# Mutating a minibinder against a bacterial N-acetyltransferase domain-containing protein

Target, an N-acetyltransferase domain-containing protein: MLSDDLIYLRKLEATDLERAWVWINDPGVYLKIGSQVPVSKSAQLKWFERTDQSADKIILAICIKESDAHVGNVSLDSIENRHRTARLSIFVGDTEQRGKSIGSRAIRLLADYAFNFLNLNRVWCKATSGDHQIIHFYESLGFKIEGVMRQHEYIDGNYVDKMIFGLLKDELEQ

Starting binder: KKPLTPEELRELLKKTMRKFSKKNGIIFFDDDDDNPEGSLLIFLSSMKDENLEEFFEEFEEELDKR

Co-folded model of the target and the binder:
């Protein structure tokens, strides 16, 4: 089990999605007009099961040790064993702004797992160029800017750049 | 109203996630997934009820602007 003194990472399970599913499908709530959010719970569970069984994707829940509260997710995807690389993704609620550094802890645990258990050499991620908080977050963990995908996405009436960050095995603090 | 295409849904969800994350100081990755509904469920799985309520209010506002 991947853990430090405050958090642990565990496999994300289909039961973790139940509360979000209830919200998306509440008949008195936001999505009833246009109704093309996932047609059935069984279809989404089948999608999740295929993703969970995929050899190139790993999705882990970030949990607080003291409470077992599920506060975020981290994942590796696009795992390419030939090149020893994977893309890293994270979502954490507002807990890092309250002085607990949950995101940093989770990234260090997942990167260590990627490098030392999965035998990867490099993890990489993307961030929107205007998100200075995310940019500083990755740089503080030792990630380095590797490129900018200019005007890569059209969002909210504007083209936005995407930055690419990478971390090599020998760059993770030991 | 006309149903959203998968691309329209993905764009609307990304817009809502970005606005919501910026407004609330949440760390969020943009992900280029071809199943935005499944990715949304995973993304929302760790949110508390009040955050989910706010998220879907913003989603509905963005949907109504179309």
């Amino acid at each position: 089990m991947l853990s430090d003194d405050l958090i642990y990472l565990r496999k994300l399970e289909a039961t973790d999605l139940e509360r979000a599913w209830v919200w998306i499908n509440d008949p008195g709530v936001y999505l009833k007009i246009g109704s093309q959010v996932p047609v059935s719970k069984s279809a989404q569970l089948k999608w999740f099961e295929r993703t969970d069984q995929s050899a190139d994707k790993i999705i882990l829940a970030i949990c607080i040790k003291e409470s077992d509260a599920h506060v975020g997710n981290v994942s590796l995807d696009s795992i390419e064993n030939r090149h020893r690389t994977a893309r890293l993704s994270i979502f954490v609620g507002d807990t890092e702004q309250r002085g607990k550094s949950i995101g940093s802890r989770a990234i260090r645990l997942l990167a260590d797992y990627a490098f030392n258990f999965l035998n990867l050499n490099r993890v990489w991620c993307k961030a929107t160029s205007g998100d200075h908080q995310i940019i500083h977050f990755y740089e503080s963990l030792g990630f380095k800017i590797e490129g900018v995908m200019r005007q890569h996405e059209y969002i909210d009436g504007n083209y936005v750049d995407k930055m690419i960050f990478g971390l090599l095995k020998d760059e993770l603090e030991q | 109203k006309k149903p959203l295409t998968p691309e329209e849904l993905r764009e609307l969800l990304k817009k809502t996630m970005r606005k919501f994350s910026k407004k609330n100081g949440i760390i969020f990755f943009d992900d280029d997934d071809d199943n935005p509904e499944g990715s949304l469920l995973i993304f929302l799985s760790s949110m508390k009820d009040e955050n989910l309520e706010e998220f879907f209010e913003e989603f509905e506002e963005e949907l109504d602007k179309r």

All structures and binding changes described here were predicted by a computational model, not measured.

## Trial 1: L41M, S46A, F59M and L63N

In the binder's second helix, L41 lay against target A20, W21, I24 and Q44, and S46 against target H70, V71 and G72. In its third helix, F59 had no steady partner and L63 grazed target I33.

The modelled interface improved, and this became the working design. M41 and A46 kept the same neighbours, while M59 and N63 both settled against I33, with N63 hydrogen bonding to its backbone. Better anchoring of the third helix may explain the gain, though no mutation was tested alone.

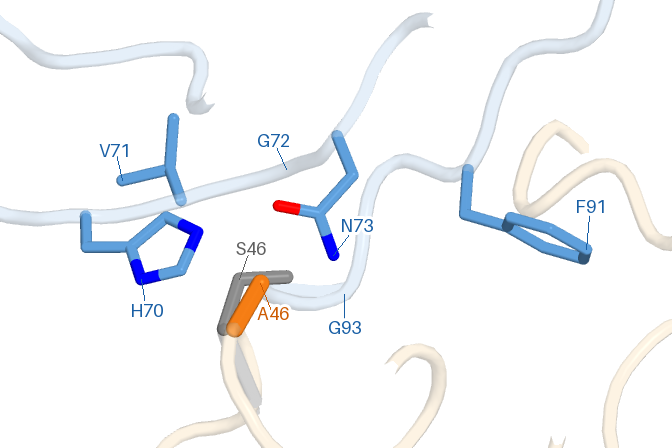
S46A near target H70, V71 and G72, with the old side chain gray, the new one orange and target residues blue. Only one of the repeated predictions is pictured each time, with dashes for its possible hydrogen bonds; the text counts only contacts that most of the models share.

## Trial 2: K2E and E60A

Binder K2, in the N-terminal loop, brushed target G34, and third-helix E60 rested on target K32.

The prediction hardly moved, so neither mutation was kept. E2 had no steady contact and A60 still touched K32, suggesting that neither original charge mattered much.

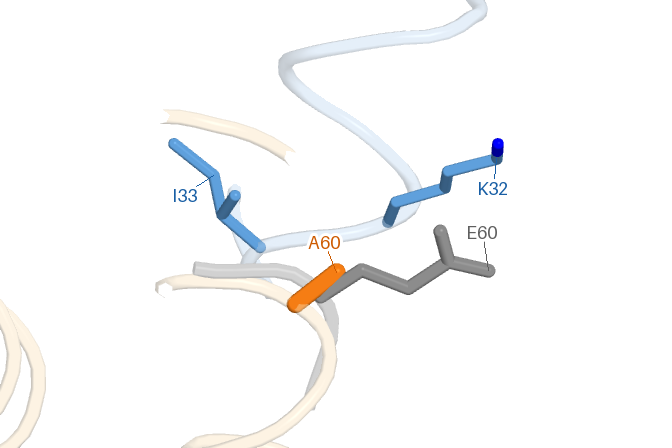
E60A beside target K32 and I33.

## Trial 3: D30V and I42F

Binder D30, in the loop after the strand, had no steady partner. Second-helix I42 packed against target W47 and N73.

This variant came out behind in the prediction. V30 found no partner either, while F42 kept the backbone hydrogen bond to N73 but traded W47 for target I59 and S75. The ring may fit this site less well than a branched aliphatic chain.

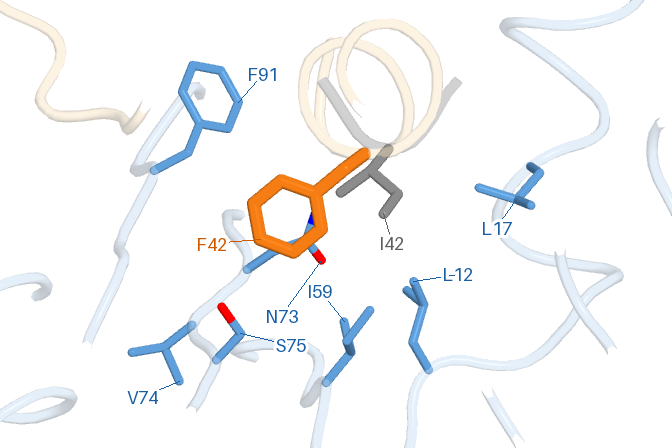
I42F among target I59, N73 and S75.

## Trial 4: F56Y and M59Y

On the binder's third helix, F56 touched target W23 and V29, and M59 touched target I33.

The pair was predicted to destabilize the complex. Y56 left V29 for target K32 and I33, and Y59 hydrogen bonded to the I33 backbone. Binder D49 lost its hydrogen bond to W23, so the larger side chains may have unsettled the helix.

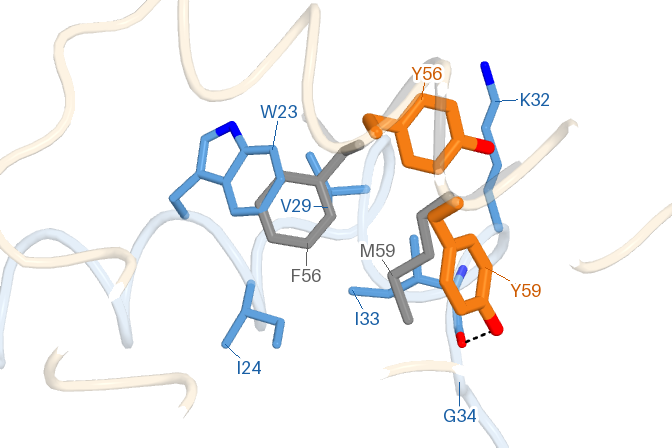
F56Y and M59Y near target W23, V29, K32 and I33.

## Trial 5: I26Y and F43M

Binder I26, just before the strand, made only glancing contact with target V92. Second-helix F43 leaned on target F91.

These mutations were predicted to be tolerated, without gain, and the working design stayed as it was. Y26 spread across target F91, V92 and G93, and M43 kept the F91 contact. Added contact evidently need not mean better predicted binding.

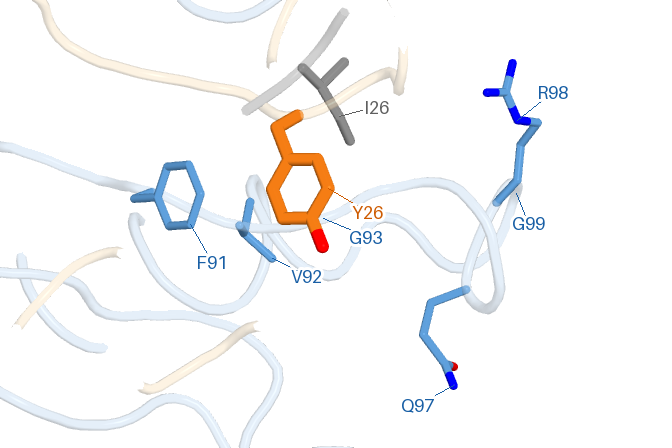
I26Y beside target F91, V92 and G93.

## Trial 6: L9Y and F56Y

First-helix L9 of the binder skimmed target S35 through P38, while F56 sat on target W23 and V29.

By the model, this design was less likely to bind. Y9 had no steady contact. Y56 kept both neighbours and hydrogen bonded to the backbone of target G28, but binder D49 again lost its bond to W23. That repeated loss suggests the extra hydroxyl at 56 disturbs this patch.

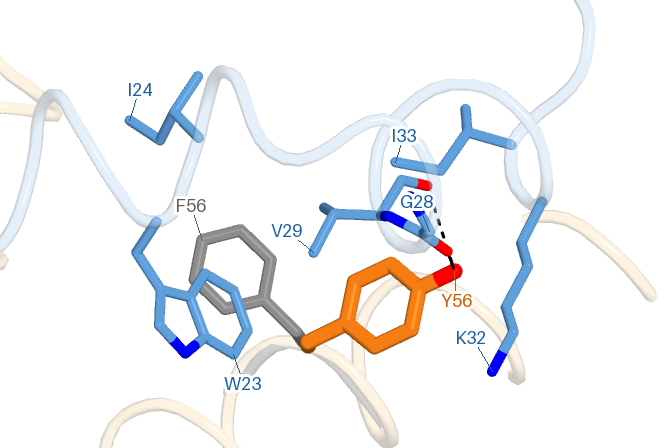
F56Y near target W23, G28 and V29.

## Trial 7: R18A and S45N

Binder R18, in the first helix, lay against target I155. Second-helix S45 hydrogen bonded to target N73.

The combination was predicted to be severely damaging. The model could not place the binder reliably, leaving no contacts to interpret. Asparagine may crowd a site suited to serine, but removing the arginine could also have contributed.

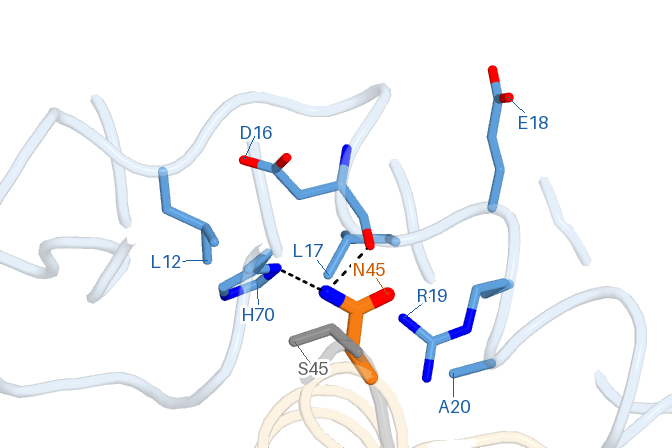
S45N near target D16, L17, R19 and A20.

## Trial 8: K48R and M59E

Binder K48, between the second and third helices, touched target D94 and formed a salt bridge with target E96. M59 packed against target I33.

The variant fell far behind in the prediction, and its position on the target was uncertain. Since K48R preserves charge, the likelier cause was placing a carboxylate against hydrophobic I33.

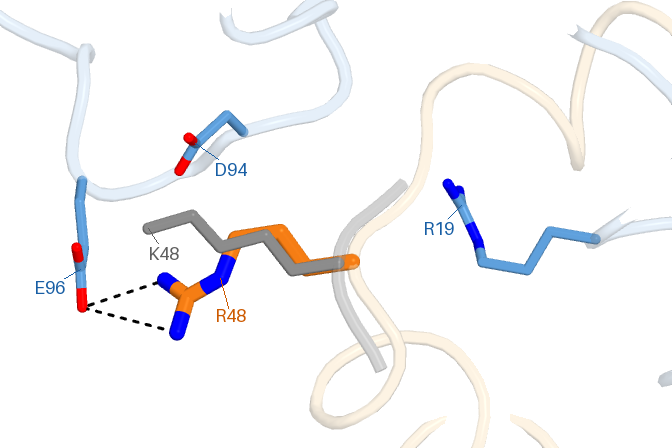
K48R beside target D94 and E96.

## Trial 9: D30P, N35Q, F43S and M59E

Of the binder's loop residues, D30 lacked a steady partner and N35 touched target W47. Its helical F43 and M59 covered target F91 and I33, respectively.

The model judged binding much less likely and found no trustworthy arrangement. M59E again accompanied a large loss, although serine at 43 would also remove hydrophobic cover from F91, and the loop mutations cannot be excluded.

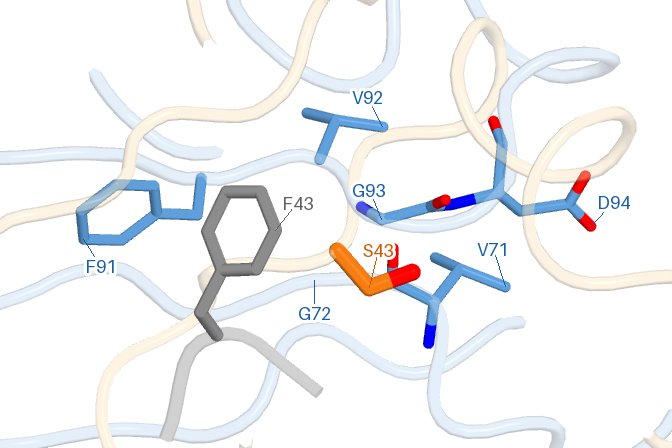
F43S, laid onto the earlier design's pose, near target V71, G72 and F91.

## Trial 10: F43M and L52I

Binder F43 contacted target F91, and L52, in the third helix, contacted target W23.

Together the mutations were predicted to stabilize the complex, and both entered the working design. Each kept its aromatic partner, while binder I42 reached target L12, A46 reached F91, and S45 exchanged its bond to target N73 for a backbone bond to H70. The second helix may have seated better. F43M had brought no gain alongside I26Y, which hints at L52I or the combination.

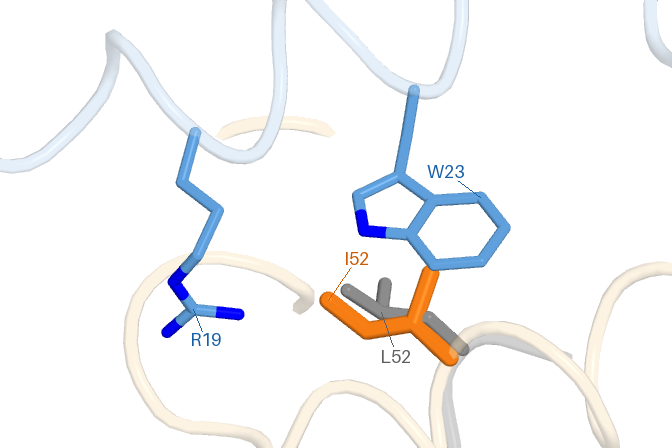
L52I beside target R19 and W23.

## Trial 11: I26M and F29A

Binder I26 now touched target F91 and T95. F29, on the binder's strand, packed against target S89 and F91 and paired its backbone with target I90.

This pair came out ahead in the prediction and was carried forward. M26 added target G93, while A29 kept the backbone pairing and touched target Y138. A smaller side chain may let the strands fit together more easily, though methionine's reach could matter as much.

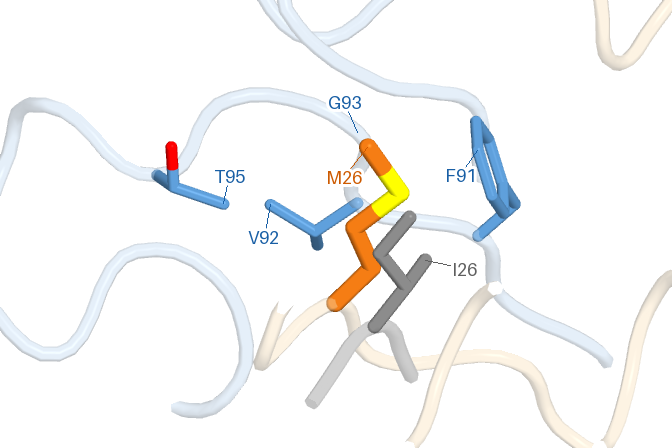
I26M along target F91, G93 and T95.

## Trial 12: L44Y and S45A

In the binder's second helix, L44 touched target A20, and the S45 backbone hydrogen bonded to target R19 and H70.

The modelled interface deteriorated. Y44 added target I24 and A45 kept the backbone bonds, so the contacts do not explain the loss.

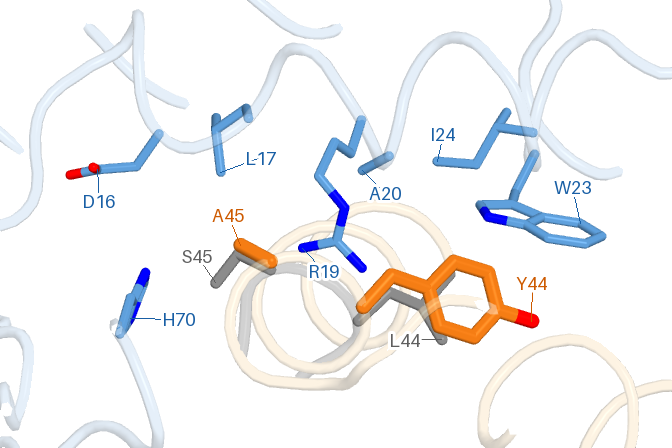
L44Y and S45A near target R19, A20, I24 and H70.

## Trial 13: L40A and S45N

Second-helix L40 of the binder rested on target I24, while S45 held target R19 and H70 through its backbone.

The model predicted a less stable complex. A40 lost I24. N45 pressed against target D16, L17, R19 and A20 and made new hydrogen bonds, but gave up H70. Every replacement of S45 had accompanied a loss, suggesting that a small polar residue fits best, though none was tested alone.

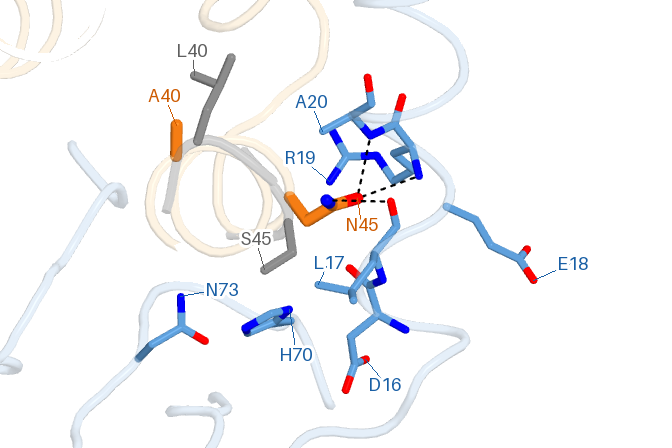
L40A and S45N, with target D16, L17, R19, A20 and H70.

## Trial 14: K14R and R18N

Binder K14 and R18, in the first helix, both formed salt bridges with target E153 and lay near the like-charged target K162. R18 also hydrogen bonded to target T128.

Predicted binding was essentially unchanged, and the pair was set aside. R14 kept its bridge, while N18 had no steady contact. Lost attraction may have been offset by relieved repulsion. The apparent dispensability of R18 also points toward S45N in trial 7.

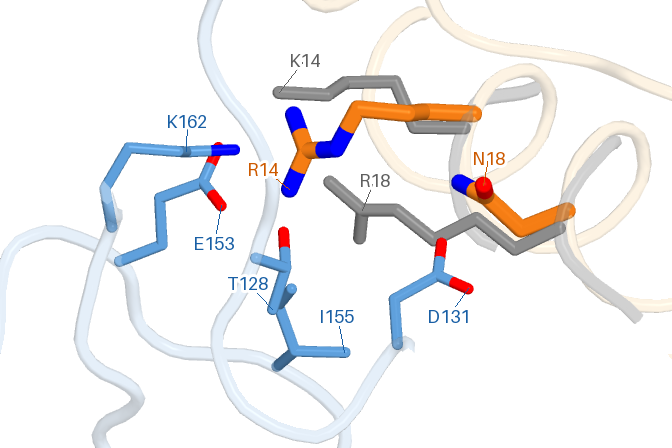
K14R and R18N near target T128, E153 and K162.

## Trial 15: D31P and M47L

Both binder residues sat in loops. D31 formed a salt bridge with target R87, while M47 touched target F91 and hydrogen bonded through its backbone to target R19.

The changes were predicted to be advantageous and joined the working design. L47 preserved those contacts. P31 only grazed R87, but neighbouring D30 now engaged target R87 and C125. Proline may have stiffened the loop in a useful shape, although leucine's share is unknown.

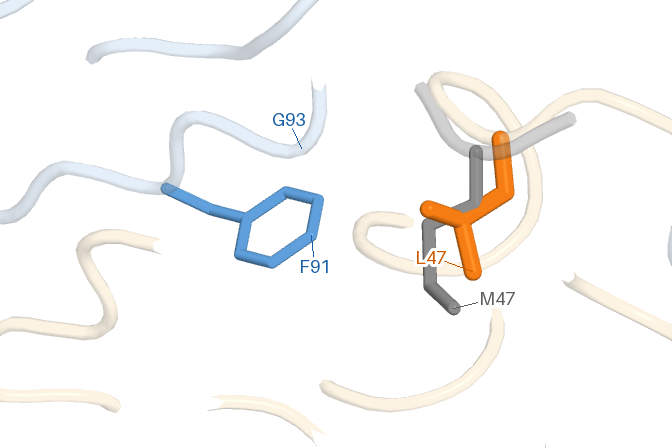
M47L beside target F91 and G93.

## Trial 16: F28A and D30N

F28, on the binder's strand, packed against target F91. Binder D30 by now formed salt bridges and hydrogen bonds with target R87 and K126.

The modelled interface deteriorated sharply. A28 still touched F91, but N30 had no steady partner, and binder D33 lost its salt bridge to target K162. Removing the charge probably released the loop from this basic patch, and losing the ring at 28 may have added to the cost.

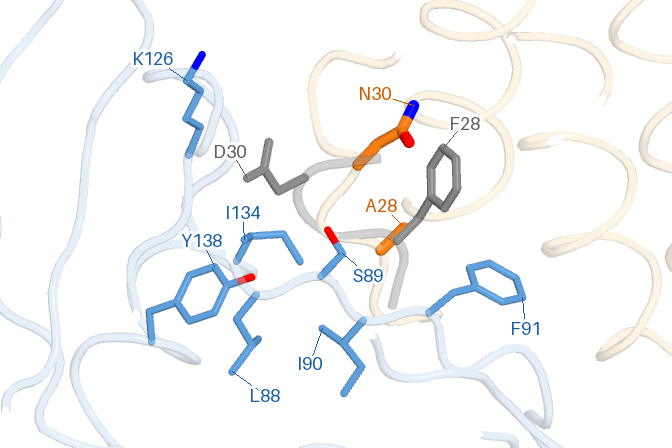
F28A and D30N near target F91 and K126.

## Trial 17: M43F and E60S

Binder M43 lay on target F91, and E60 on target K32.

The variant came out level in the prediction and was not adopted. F43 retained F91, while S60 only brushed target K32 and I33. Both positions seemed to allow some latitude, consistent with trials 2 and 5.

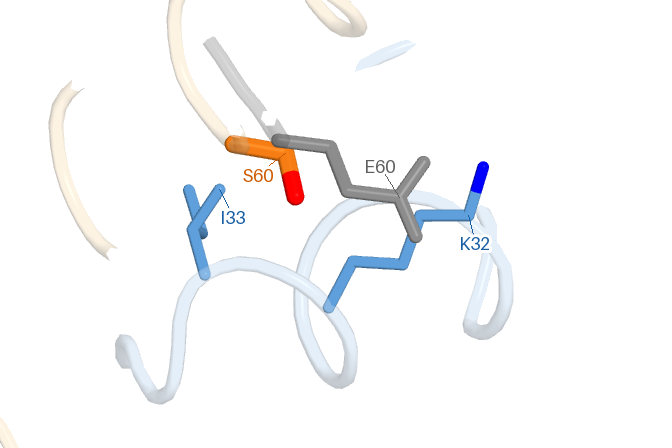
E60S beside target K32 and I33.

## The final design

The best design came from trial 15: KKPLTPEELRELLKKTMRKFSKKNGMIFADPDDDNPEGSLMIMLSALKDENIEEFFEEMEEENDKR

It carried I26M, F29A, D31P, L41M, F43M, S46A, M47L, L52I, F59M and L63N. Its interface was modelled with confidence, and it was predicted to be far more likely to bind than the starting binder.

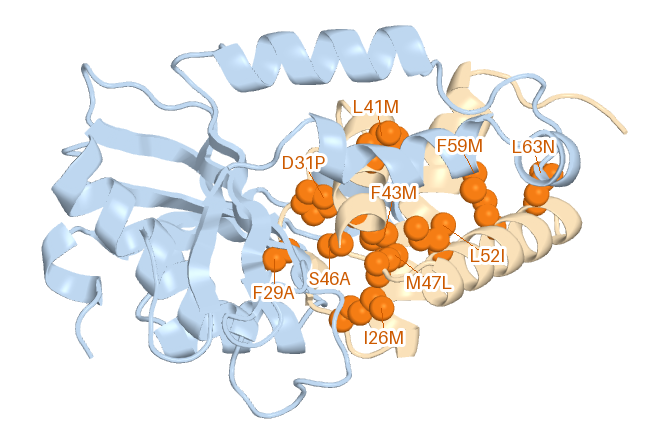
The final complex, with the target pale blue, the binder pale orange and side chains differing from the start as orange spheres.

## What this target wants from a binder

The predictions favor a binder strand whose backbone at 27 and 29 pairs with target V92 and I90, with alanine sufficient at 29. Hydrophobic side chains at binder 26, 28, 43 and 47 surround target F91, and methionine or phenylalanine both serve at 43. In the following loop, the model favors aspartate at 30, facing target R87 and K126, with proline beside it.

On the second helix, the favored residues are aliphatic at 40, 42 and 44, methionine at 41, serine at 45 and alanine at 46. On the third, I52 and F56 cover target W23, while M59 and N63 hold target I33. Binder positions 2, 18 and 60 appear more forgiving.

The predictions argue most strongly against glutamate at 59, asparagine at 45, and removing the ring at 28 together with the charge at 30. They also disfavor phenylalanine at 42 and tyrosine at 44 or 56. Because mutations always came in groups, each of these preferences remains an inference.